# Designing an antibody Fv against the enterocin A immunity protein

The target is the enterocin A immunity protein from Enterococcus.

Target sequence: MGNAAEEKVLLLLQGIEENLAKEATATKVYSILKSAIIELSAPKIHGLQFKALLHDLLQKINIEIGLNGLKLDDDSQNKWNELEALYFEGLGSWAKSTTLARVLGSQQ

Starting Fv, numbered sequentially along each chain: VH: EVQLVESGGGLVQPGGSLRLSCAASGFTLNNRGIHWVRQAPGKGLEWVASIIPRNNLTYYADSVKGRFTISADTSKNTAYLQMNSLRAEDTAVYYCARRGGHDVSDDDGRDYWGQGTLVTVSS VL: DIQMTQSPSSLSASVGDRVTITCRASQSILDDLAWYQQKPGKAPKLLIYSASRLASGVPSRFSGSRSGTDFTLTISSLQPEDFATYYCQQYYDLPYTFGQGTKVEIK

The two are predicted to dock like this:
């Protein structure tokens, strides 16, 4: 995943964070997202480390949407879908590595 | 109207296998997933497994990991629980369930549960 | 794993009584707690989600509250149809876990 793609991911996450911050109910999802943005924004976090942290975030949020009943507003859902598309496009070039696929596919 | 219907329960010997089905209607089994929850006779509720079909994400309780496999066929809008190497302690009513919307958007704020299907593991 | 300690295990009360049931989480779960009602031979029915939000179609005599890791279900005026077993359930983290249940009997 290139530096420009990493910047795009961060912009999408920040847009979702901004939308969630406007809600009267601070939620688990807002807390997860805020922590992930801090981690992904760290100066040393690029490439494989960036992808691994992003994968962990995707897993957490997909549990909230898929299992715990979270429903994002339309703008946030569109941003999330775009972010997932960027992740899977970048992961396609990385998924050819068995080691990377094993790390990204592992679950608790 | 959202509905979930379980099927496939029955009497089976220890070490045997059964496949449970959870037929969903009123929503698309893709972004929203399904839980399996069981209840042994006279006991409380125990989460067993969950699936999110869109992401092919599956999760299992430690007590069933390696023996049970959850899956979904989105073309049939149905989830499955394949139960292998069954033990007496797996005897329970098995429910499938889906959580409703619990966020800022206008959702009905309710869960959906099937009627349950009884699995009895006994010689 | 997050343990949910529910109390009491059973109680008897008269119609019209105020009933409280408590659940304690072994760690912080924020507001990710649900309350379920289950009648014999039936699936559980959601009463409360997000610790304090009333589920659709549930009578307003049911309410939930949180103080730290302590959660309370209150029935403000017990009715004959409230004879059931009640469970709390955390959905903060996997594995999802339930309290042991509280059987409510009406005198």
């Amino acid at each position: 995943m290139g530096n420009a793609a990493e910047e795009k991911v961060l912009l999408l996450l920040q847009g979702i964070e901004e939308n969630l911050a406007k809600e009267a109910t601070a939620t688990k999802v807002y807390s997860i997202l805020k922590s992930a943005i801090i981690e992904l924004s760290a100066p040393k976090i690029h490439g494989l480390q960036f992808k691994a942290l992003l994968h962990d975030l995707l897993q957490k949020i997909n549990i909230e949407i898929g299992l715990n009943g979270l429903k994002l507003d339309d703008d946030s859902q569109n941003k999330w879908n775009e972010l997932e598309a960027l992740y899977f496009e970048g992961l396609g070039s990385w998924a050819k590595s068995t080691t990377l696929a094993r790390v990204l596919g592992s679950q608790q | 109207e959202v509905q979930l219907v379980e099927s496939g329960g029955g009497l089976v010997q220890p070490g045997g296998s059964l496949r449970l089905s959870c037929a969903a209607s009123g929503f698309t089994l893709n972004n929203r997933g399904i839980h399996w929850v069981r209840q042994a006779p006279g006991k409380g509720l125990e989460w067993v497994a969950s699936i999110i079909p869109r992401n092919n994400l599956t999760y299992y309780a430690d007590s069933v990991k390696g023996r049970f496999t959850i899956s979904a066929d989105t073309s049939k809008n149905t989830a499955y629980l394949q139960m292998n190497s069954l033990r007496a302690e797996d005897t329970a009513v098995y429910y499938c369930a889906r959580r409703g919307g619990h966020d800022v958007s206008d959702d009905d704020g309710r869960d959906y549960w099937g009627q349950g299907t009884l699995v009895t593991v006994s010689s | 794993d997050i343990q949910m300690t529910q109390s009491p295990s059973s109680l008897s009360a008269s119609v019209g009584d105020r009933v409280t049931i408590t659940c304690r989480a072994s760690q912080s779960i924020l507001d990710d707690l649900a309350w379920y009602q289950q009648k014999p031979g039936k699936a559980p029915k959601l009463l409360i989600y997000s610790a304090s939000r009333l589920a659709s179609g549930v009578p307003s005599r049911f309410s939930g509250s949180r103080s730290g890791t302590d959660f309370t279900l209150t029935i403000s005026s017990l009715q004959p149809e409230d004879f059931a077993t009640y469970y709390c359930q955390q959905y903060y983290d996997l594995p999802y876990t339930f309290g042991q249940g509280t059987k409510v009997e009406i005198k």

All structures and outcomes described here are unverified predictions from a model, not measurements.

## CDR-H3 and the rim of CDR-H2

Trial 1 makes the mutation VH R99P in CDR-H3, where the arginine rests against target L67 and N68. The predicted verdict is neutral for binding, so the starting design remains the baseline, the design on which each trial is built and against which it is judged.

Proline keeps the contact with target L67 but not N68. VH R32 also lets go of target G69, and VH H35 loses its hydrogen bond to the target L67 backbone. The contacts do not explain why these losses cost so little.

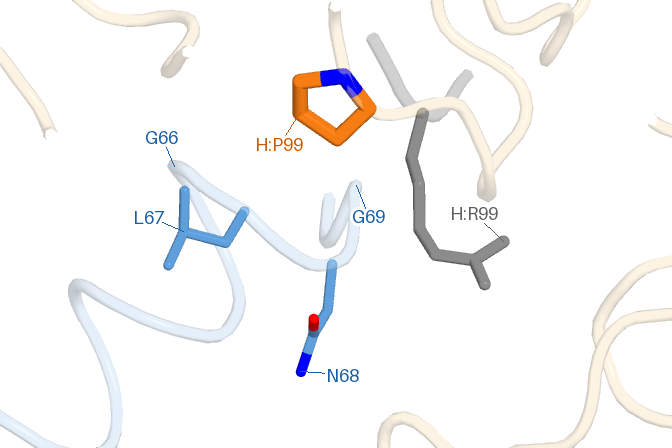
VH R99P near target L67, N68 and G69, with the old side chain in gray, the new one in orange and target residues in blue. Only one of the repeated predictions is pictured each time, with dashes for its possible hydrogen bonds; the text follows the consensus of the predictions, so the two can differ.

Trial 2 is VH N55S + T58R. VH N55 only brushes target N62 and E84, and VH T58 has no stable partner. With the pair installed, the Fv is predicted to be an equivalent binder, and the baseline stays.

The serine makes no lasting contact, and the arginine just grazes target Q108. Trading one marginal contact for another probably changes little.

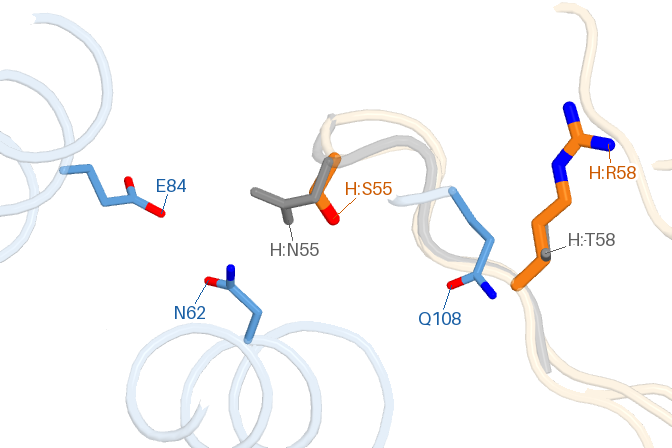
VH N55S + T58R with target N62, E84 and Q108.

Trial 3 is VH G101T + V104P. The glycine has no regular contact, while the valine skims target E23, T25 and K71. According to the prediction, this variant binds better than the baseline, and it becomes the new one.

The threonine lies against target K71, and VH D106 gains a salt bridge to the same lysine. The proline has no steady partner, and VH R32 releases target G69. Both mutations restrict backbone freedom and may settle CDR-H3 around the lysine, though their contributions cannot be separated.

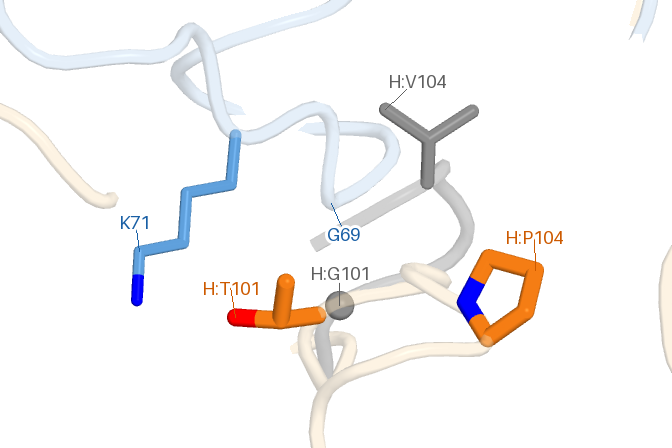
VH G101T + V104P near target G69 and K71, with the old binder laid onto the new pose.

Trial 4 is VH N56S + L57R. The asparagine makes no sustained contact, and the leucine lightly touches target N62. The predicted verdict is destabilizing for binding, and the pair is dropped.

The serine finds no partner, the arginine only brushes target H55, N62 and F88, and VH R99 loses contact with target L67. A charge without a salt bridge may be a poor replacement for leucine, but losing the asparagine could also disturb the turn.

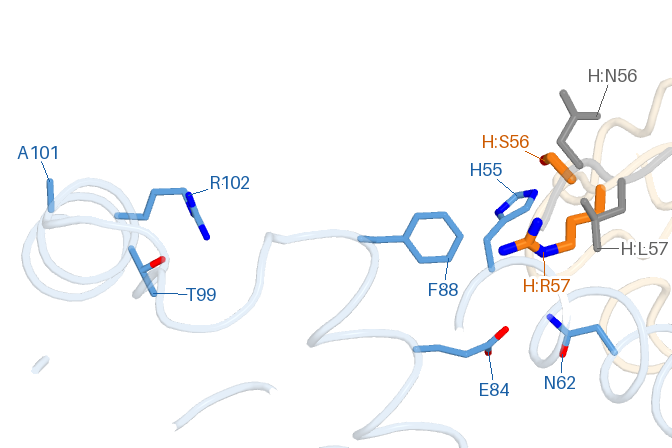
VH N56S + L57R near target H55, N62 and F88.

## CDR-H2 and CDR-L3 along the target helix

Trial 5 is VH N55F + VL L94F. Both original residues make only glancing contacts, VH N55 with target N62 and E84, and VL L94 with target I63. With these mutations installed, the Fv is expected to be a superior binder, and it takes over as the baseline.

VH F55 settles against target N62 and F88, and VL F94 against target I63. The pose shifts, bringing VH L57 against target Q59 and VL Y96 against target N68. The larger side chains plausibly bury surface that the old ones hardly reached, but the gain belongs to the pair.

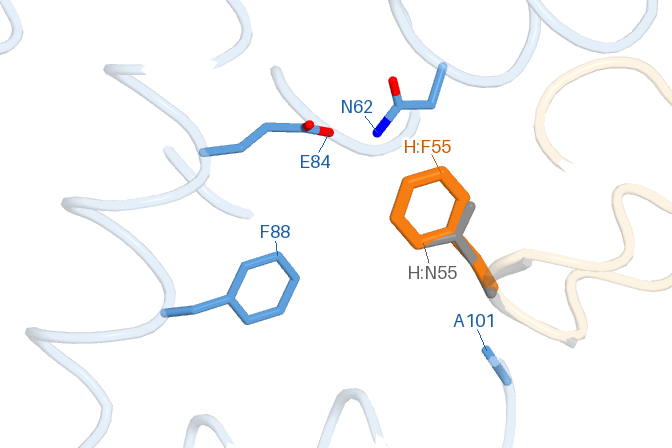
VH N55F near target N62, E84 and F88, with the old binder laid onto the new pose.

Trial 6 is VH S50T + D106G. The serine sits against target L67, and the aspartate forms a salt bridge with target K71. The model predicts much weaker binding than for the baseline, which is kept.

No reliable pose emerges, so new contacts cannot be read. Threonine's extra methyl group might crowd target L67, while glycine removes a charge partner and may loosen CDR-H3. Either or both could be responsible.

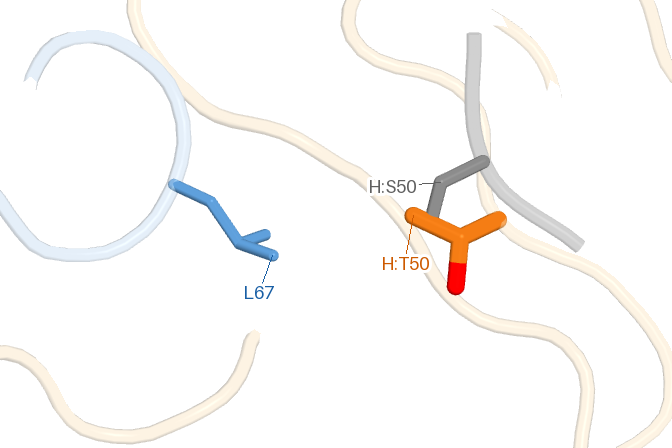
VH S50T beside target L67.

Trial 7 is VH S50E + VL Y91R. The serine again contacts target L67. The tyrosine lies against target N68, and its backbone hydrogen-bonds to target K28 and N68. The predicted verdict is strongly destabilizing for binding, so neither mutation is retained.

The model cannot place this variant with confidence. Burying a glutamate beside a leucine would be costly, as might burying an arginine. Both substitutions of VH S50 accompany large losses, which hints at a tight site, but neither is tested alone.

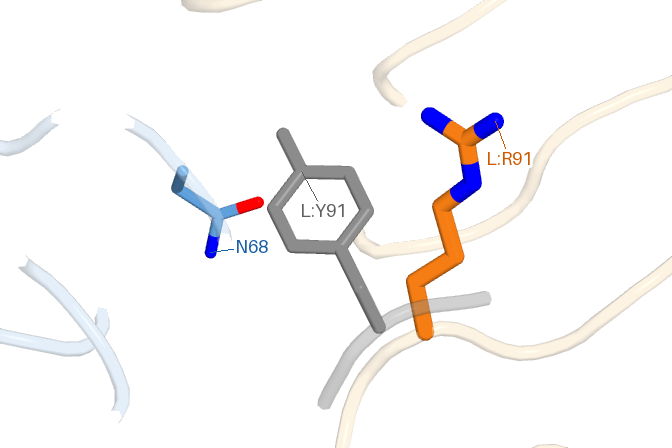
VL Y91R beside target N68.

Trial 8 is VH P53G, at a CDR-H2 proline with no stable target contact. With glycine installed, the Fv is predicted to be an inferior binder, and the baseline keeps its proline.

Glycine has no partner either. VH H102 gains hydrogen bonds to the backbone of target N68 and G69, but VH I52 loses contact with target G66. The proline probably holds its loop in shape, showing how a residue can matter without touching the target.

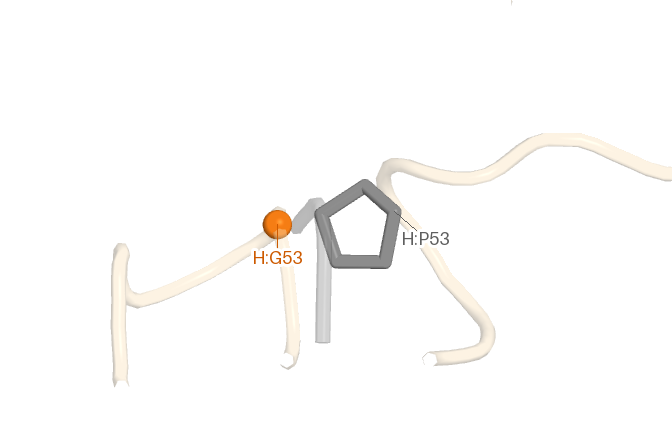
VH P53G, with no target residue close enough to be drawn.

Trial 9 is VH F55M, replacing the ring that rests on target N62 and F88. According to the prediction, this variant binds about as well as the baseline, so phenylalanine stays.

Methionine keeps the contact with target N62 but loses F88, while VH R54 gains a hydrogen bond to target N62. That bond may offset the lost packing, and an aromatic ring appears optional here.

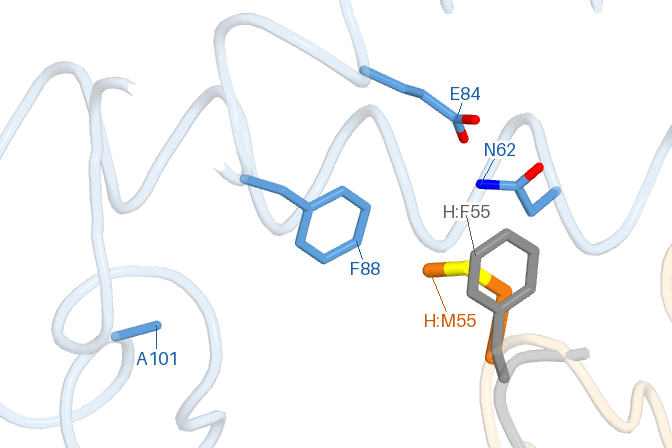
VH F55M near target N62, E84 and F88.

Trial 10 is VH I52R + VL Y92F. The isoleucine covers target I63, G66 and L67. The tyrosine lies against target K28 and hydrogen-bonds to it through its own backbone. The predicted verdict is strongly destabilizing for binding, and the baseline is unchanged.

There is no dependable pose to inspect. Phenylalanine preserves both ring and backbone, whereas arginine brings a charge onto a nonpolar patch. VH I52R is therefore the likelier cause, although it is not isolated.

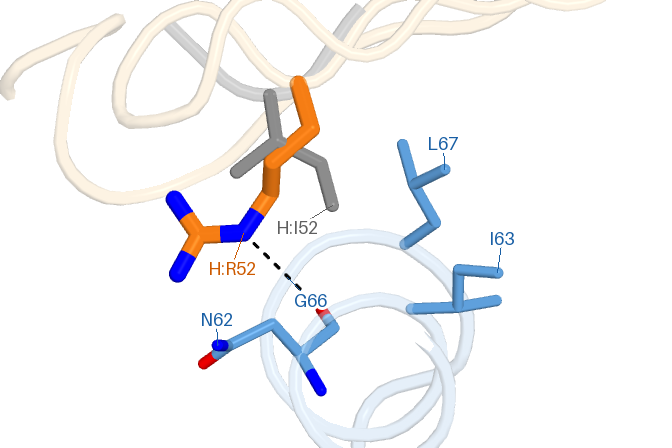
VH I52R among target N62, I63, G66 and L67.

## CDR-H3 and the VL loops

Trial 11, VH R99M, returns to the arginine that contacts target L67 and N68. With methionine installed, the Fv is expected to be a far inferior binder, so arginine remains.

Methionine touches target L67 but not N68, and VH H102 gains contact with target G69. Proline in trial 1 also gives up the charge and the target N68 contact, yet is tolerated in that earlier background. The contacts do not account for the difference.

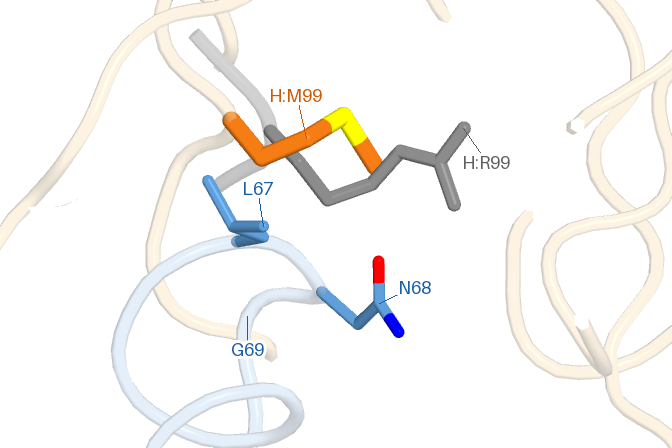
VH R99M near target L67, N68 and G69.

Trial 12 is VL D31Y, at a CDR-L1 aspartate that only grazes target A26. The model predicts that this variant binds better than the baseline, and the mutation is carried forward.

Tyrosine rests against target A26, probably because a broad ring suits a methyl group better than a carboxylate does. VH H102 also gains contact with target G69 and hydrogen bonds to the backbone of target N68 and G69. Those bonds appear in trial 8 too, so they alone do not ensure a gain.

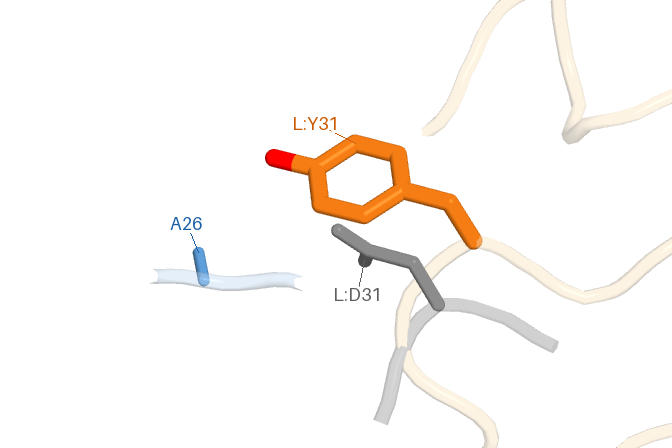
VL D31Y beside target A26.

Trial 13 is VL F94I, replacing the ring that lies against target I63. The predicted verdict is neutral for binding, and the baseline keeps phenylalanine.

Isoleucine makes only light contact with target I63 and L67. Since the looser fit carries no clear penalty, a medium-sized hydrophobic side chain seems sufficient here.

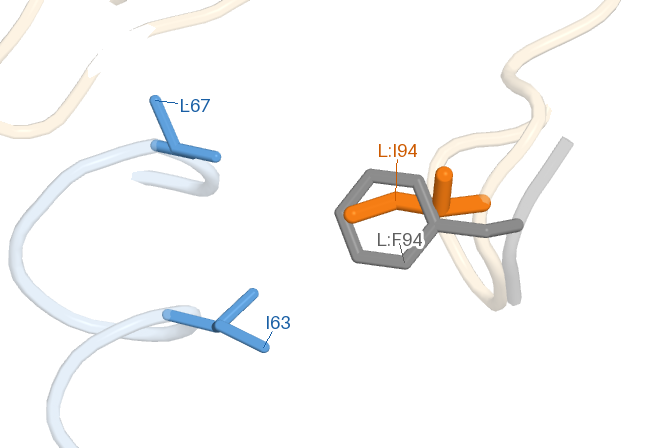
VL F94I near target I63 and L67.

Trial 14 is VL L30G + Y96F. The leucine lies along target K28, and the tyrosine both touches and hydrogen-bonds to target N68. With the pair installed, the Fv is predicted to be an inferior binder, and both mutations are discarded.

Glycine loses the lysine contact. Phenylalanine still touches target N68 but has no hydroxyl for the hydrogen bond, and VH H102 loses its bond to that residue's backbone. Less cover for the lysine and fewer partners for the asparagine may both contribute.

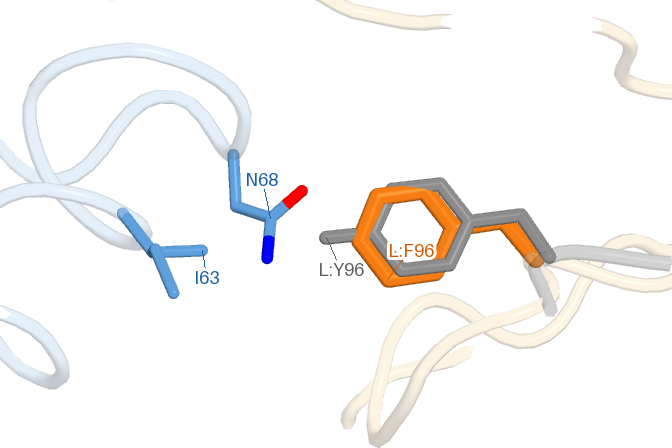
VL Y96F near target I63 and N68.

Trial 15 is VH G100L + VL F94W. The glycine just brushes target G69, and the phenylalanine contacts target I63. According to the prediction, this variant binds far worse than the baseline, which stands.

The model finds no convincing arrangement of the complex. Both mutations add bulk: leucine may crowd the target loop or distort CDR-H3, and tryptophan may exceed the room beside target I63. The trial cannot distinguish these possibilities.

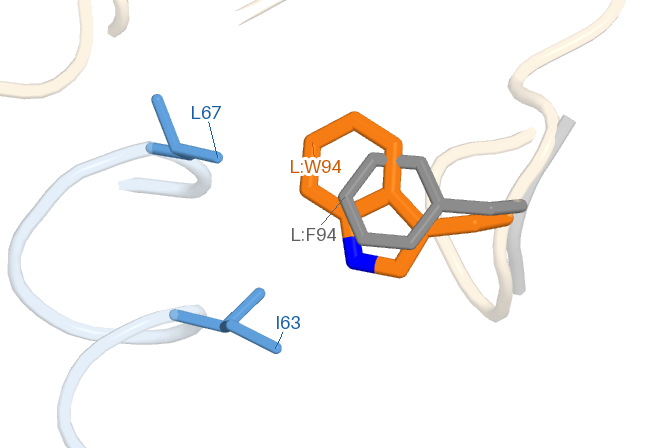
VL F94W near target I63 and L67, with the variant laid onto the earlier design's pose.

Trial 16 is VL Y91Q. In the current baseline, the tyrosine contacts target N68 and its backbone hydrogen-bonds to target K28. The predicted verdict is neutral for binding, so tyrosine stays.

Glutamine preserves the backbone bond, but neither it nor VL Y96 now lies snugly against target N68. Meanwhile, VL D32 is no longer close to the like charge of target E64, which may compensate. The ring seems dispensable, so its loss alone is unlikely to explain trial 7.

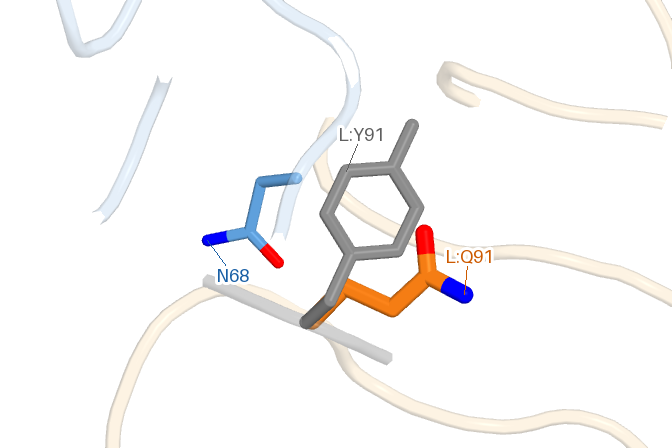
VL Y91Q beside target N68.

## CDR-H1 and CDR-H2 facing the target helix

Trial 17 is VH G33L, at a CDR-H1 glycine that forms a backbone-to-backbone hydrogen bond with target G66. With leucine installed, the Fv is expected to be a far inferior binder, and glycine is retained.

The resulting pose is too uncertain to interpret. Two glycines let their backbones approach closely, and a leucine side chain probably forces them apart.

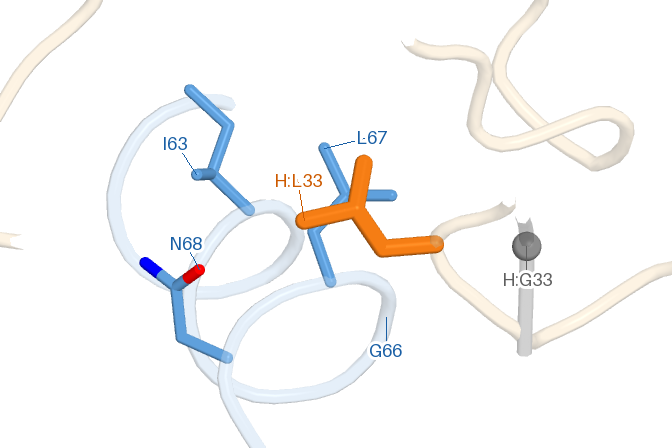
VH G33L near target I63, G66, L67 and N68, with the variant laid onto the earlier design's pose.

Trial 18 is VH L57Y, at the leucine that has rested against target Q59 since trial 5. The model predicts that this variant binds better than the baseline, and the mutation is adopted.

Tyrosine contacts the same glutamine, and no new partner appears to explain the gain. Its flat ring may simply cover the glutamine side chain more fully.

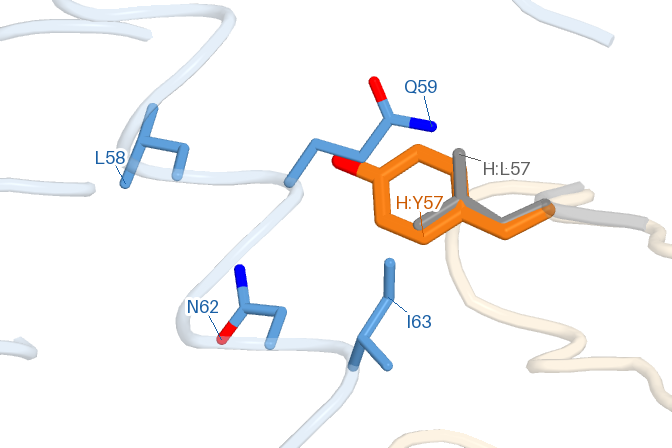
VH L57Y near target L58, Q59, N62 and I63.

## The whole interface

The best design overall carries VH N55F + L57Y + G101T + V104P and VL D31Y + L94F. It is predicted to bind far better than the starting Fv, with a confidently modelled interface.

Final sequence: VH: EVQLVESGGGLVQPGGSLRLSCAASGFTLNNRGIHWVRQAPGKGLEWVASIIPRFNYTYYADSVKGRFTISADTSKNTAYLQMNSLRAEDTAVYYCARRGTHDPSDDDGRDYWGQGTLVTVSS VL: DIQMTQSPSSLSASVGDRVTITCRASQSILYDLAWYQQKPGKAPKLLIYSASRLASGVPSRFSGSRSGTDFTLTISSLQPEDFATYYCQQYYDFPYTFGQGTKVEIK

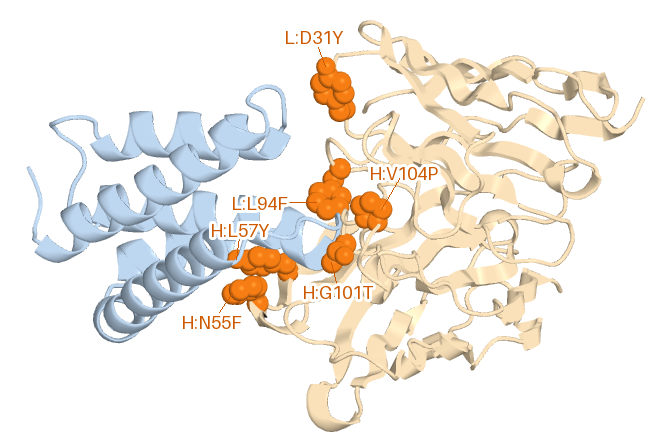
The final complex, with the target in pale blue, the binder in pale orange and side chains that differ from the start as orange spheres.

At the center, the predictions favor a close fit around target I63, G66 and L67. This means glycine at VH 33, a hydrophobic residue at VH 52 and probably a small one at VH 50, with VH H35 and Y59 also covering target L67. VH P53 appears to support this surface from behind.

Around the center, they favor broad side chains: tyrosine at VH 57 against target Q59, tyrosine at VL 31 against target A26, phenylalanine or methionine at VH 55, and phenylalanine or isoleucine at VL 94.

The target's polar groups are best met by matching partners. VL Y96 and VH H102 hydrogen-bond to target N68, with VH R99 alongside. VH D103 and D106 pair with target K71, beside VH T101, while VH R54 pairs with target E84. Target K28 is held by the charge of VL D32, the side chains of VL L30 and Y92, and the backbone of VL 91 and 92.

The predictions argue most directly against leucine at VH 33, glycine at VH 53 and methionine at VH 99. Less certainly, because the evidence comes from paired mutations, they discourage charges on the nonpolar center, extra bulk at VH 100 or VL 94, and stripping away the partners of target K28, N68 and K71.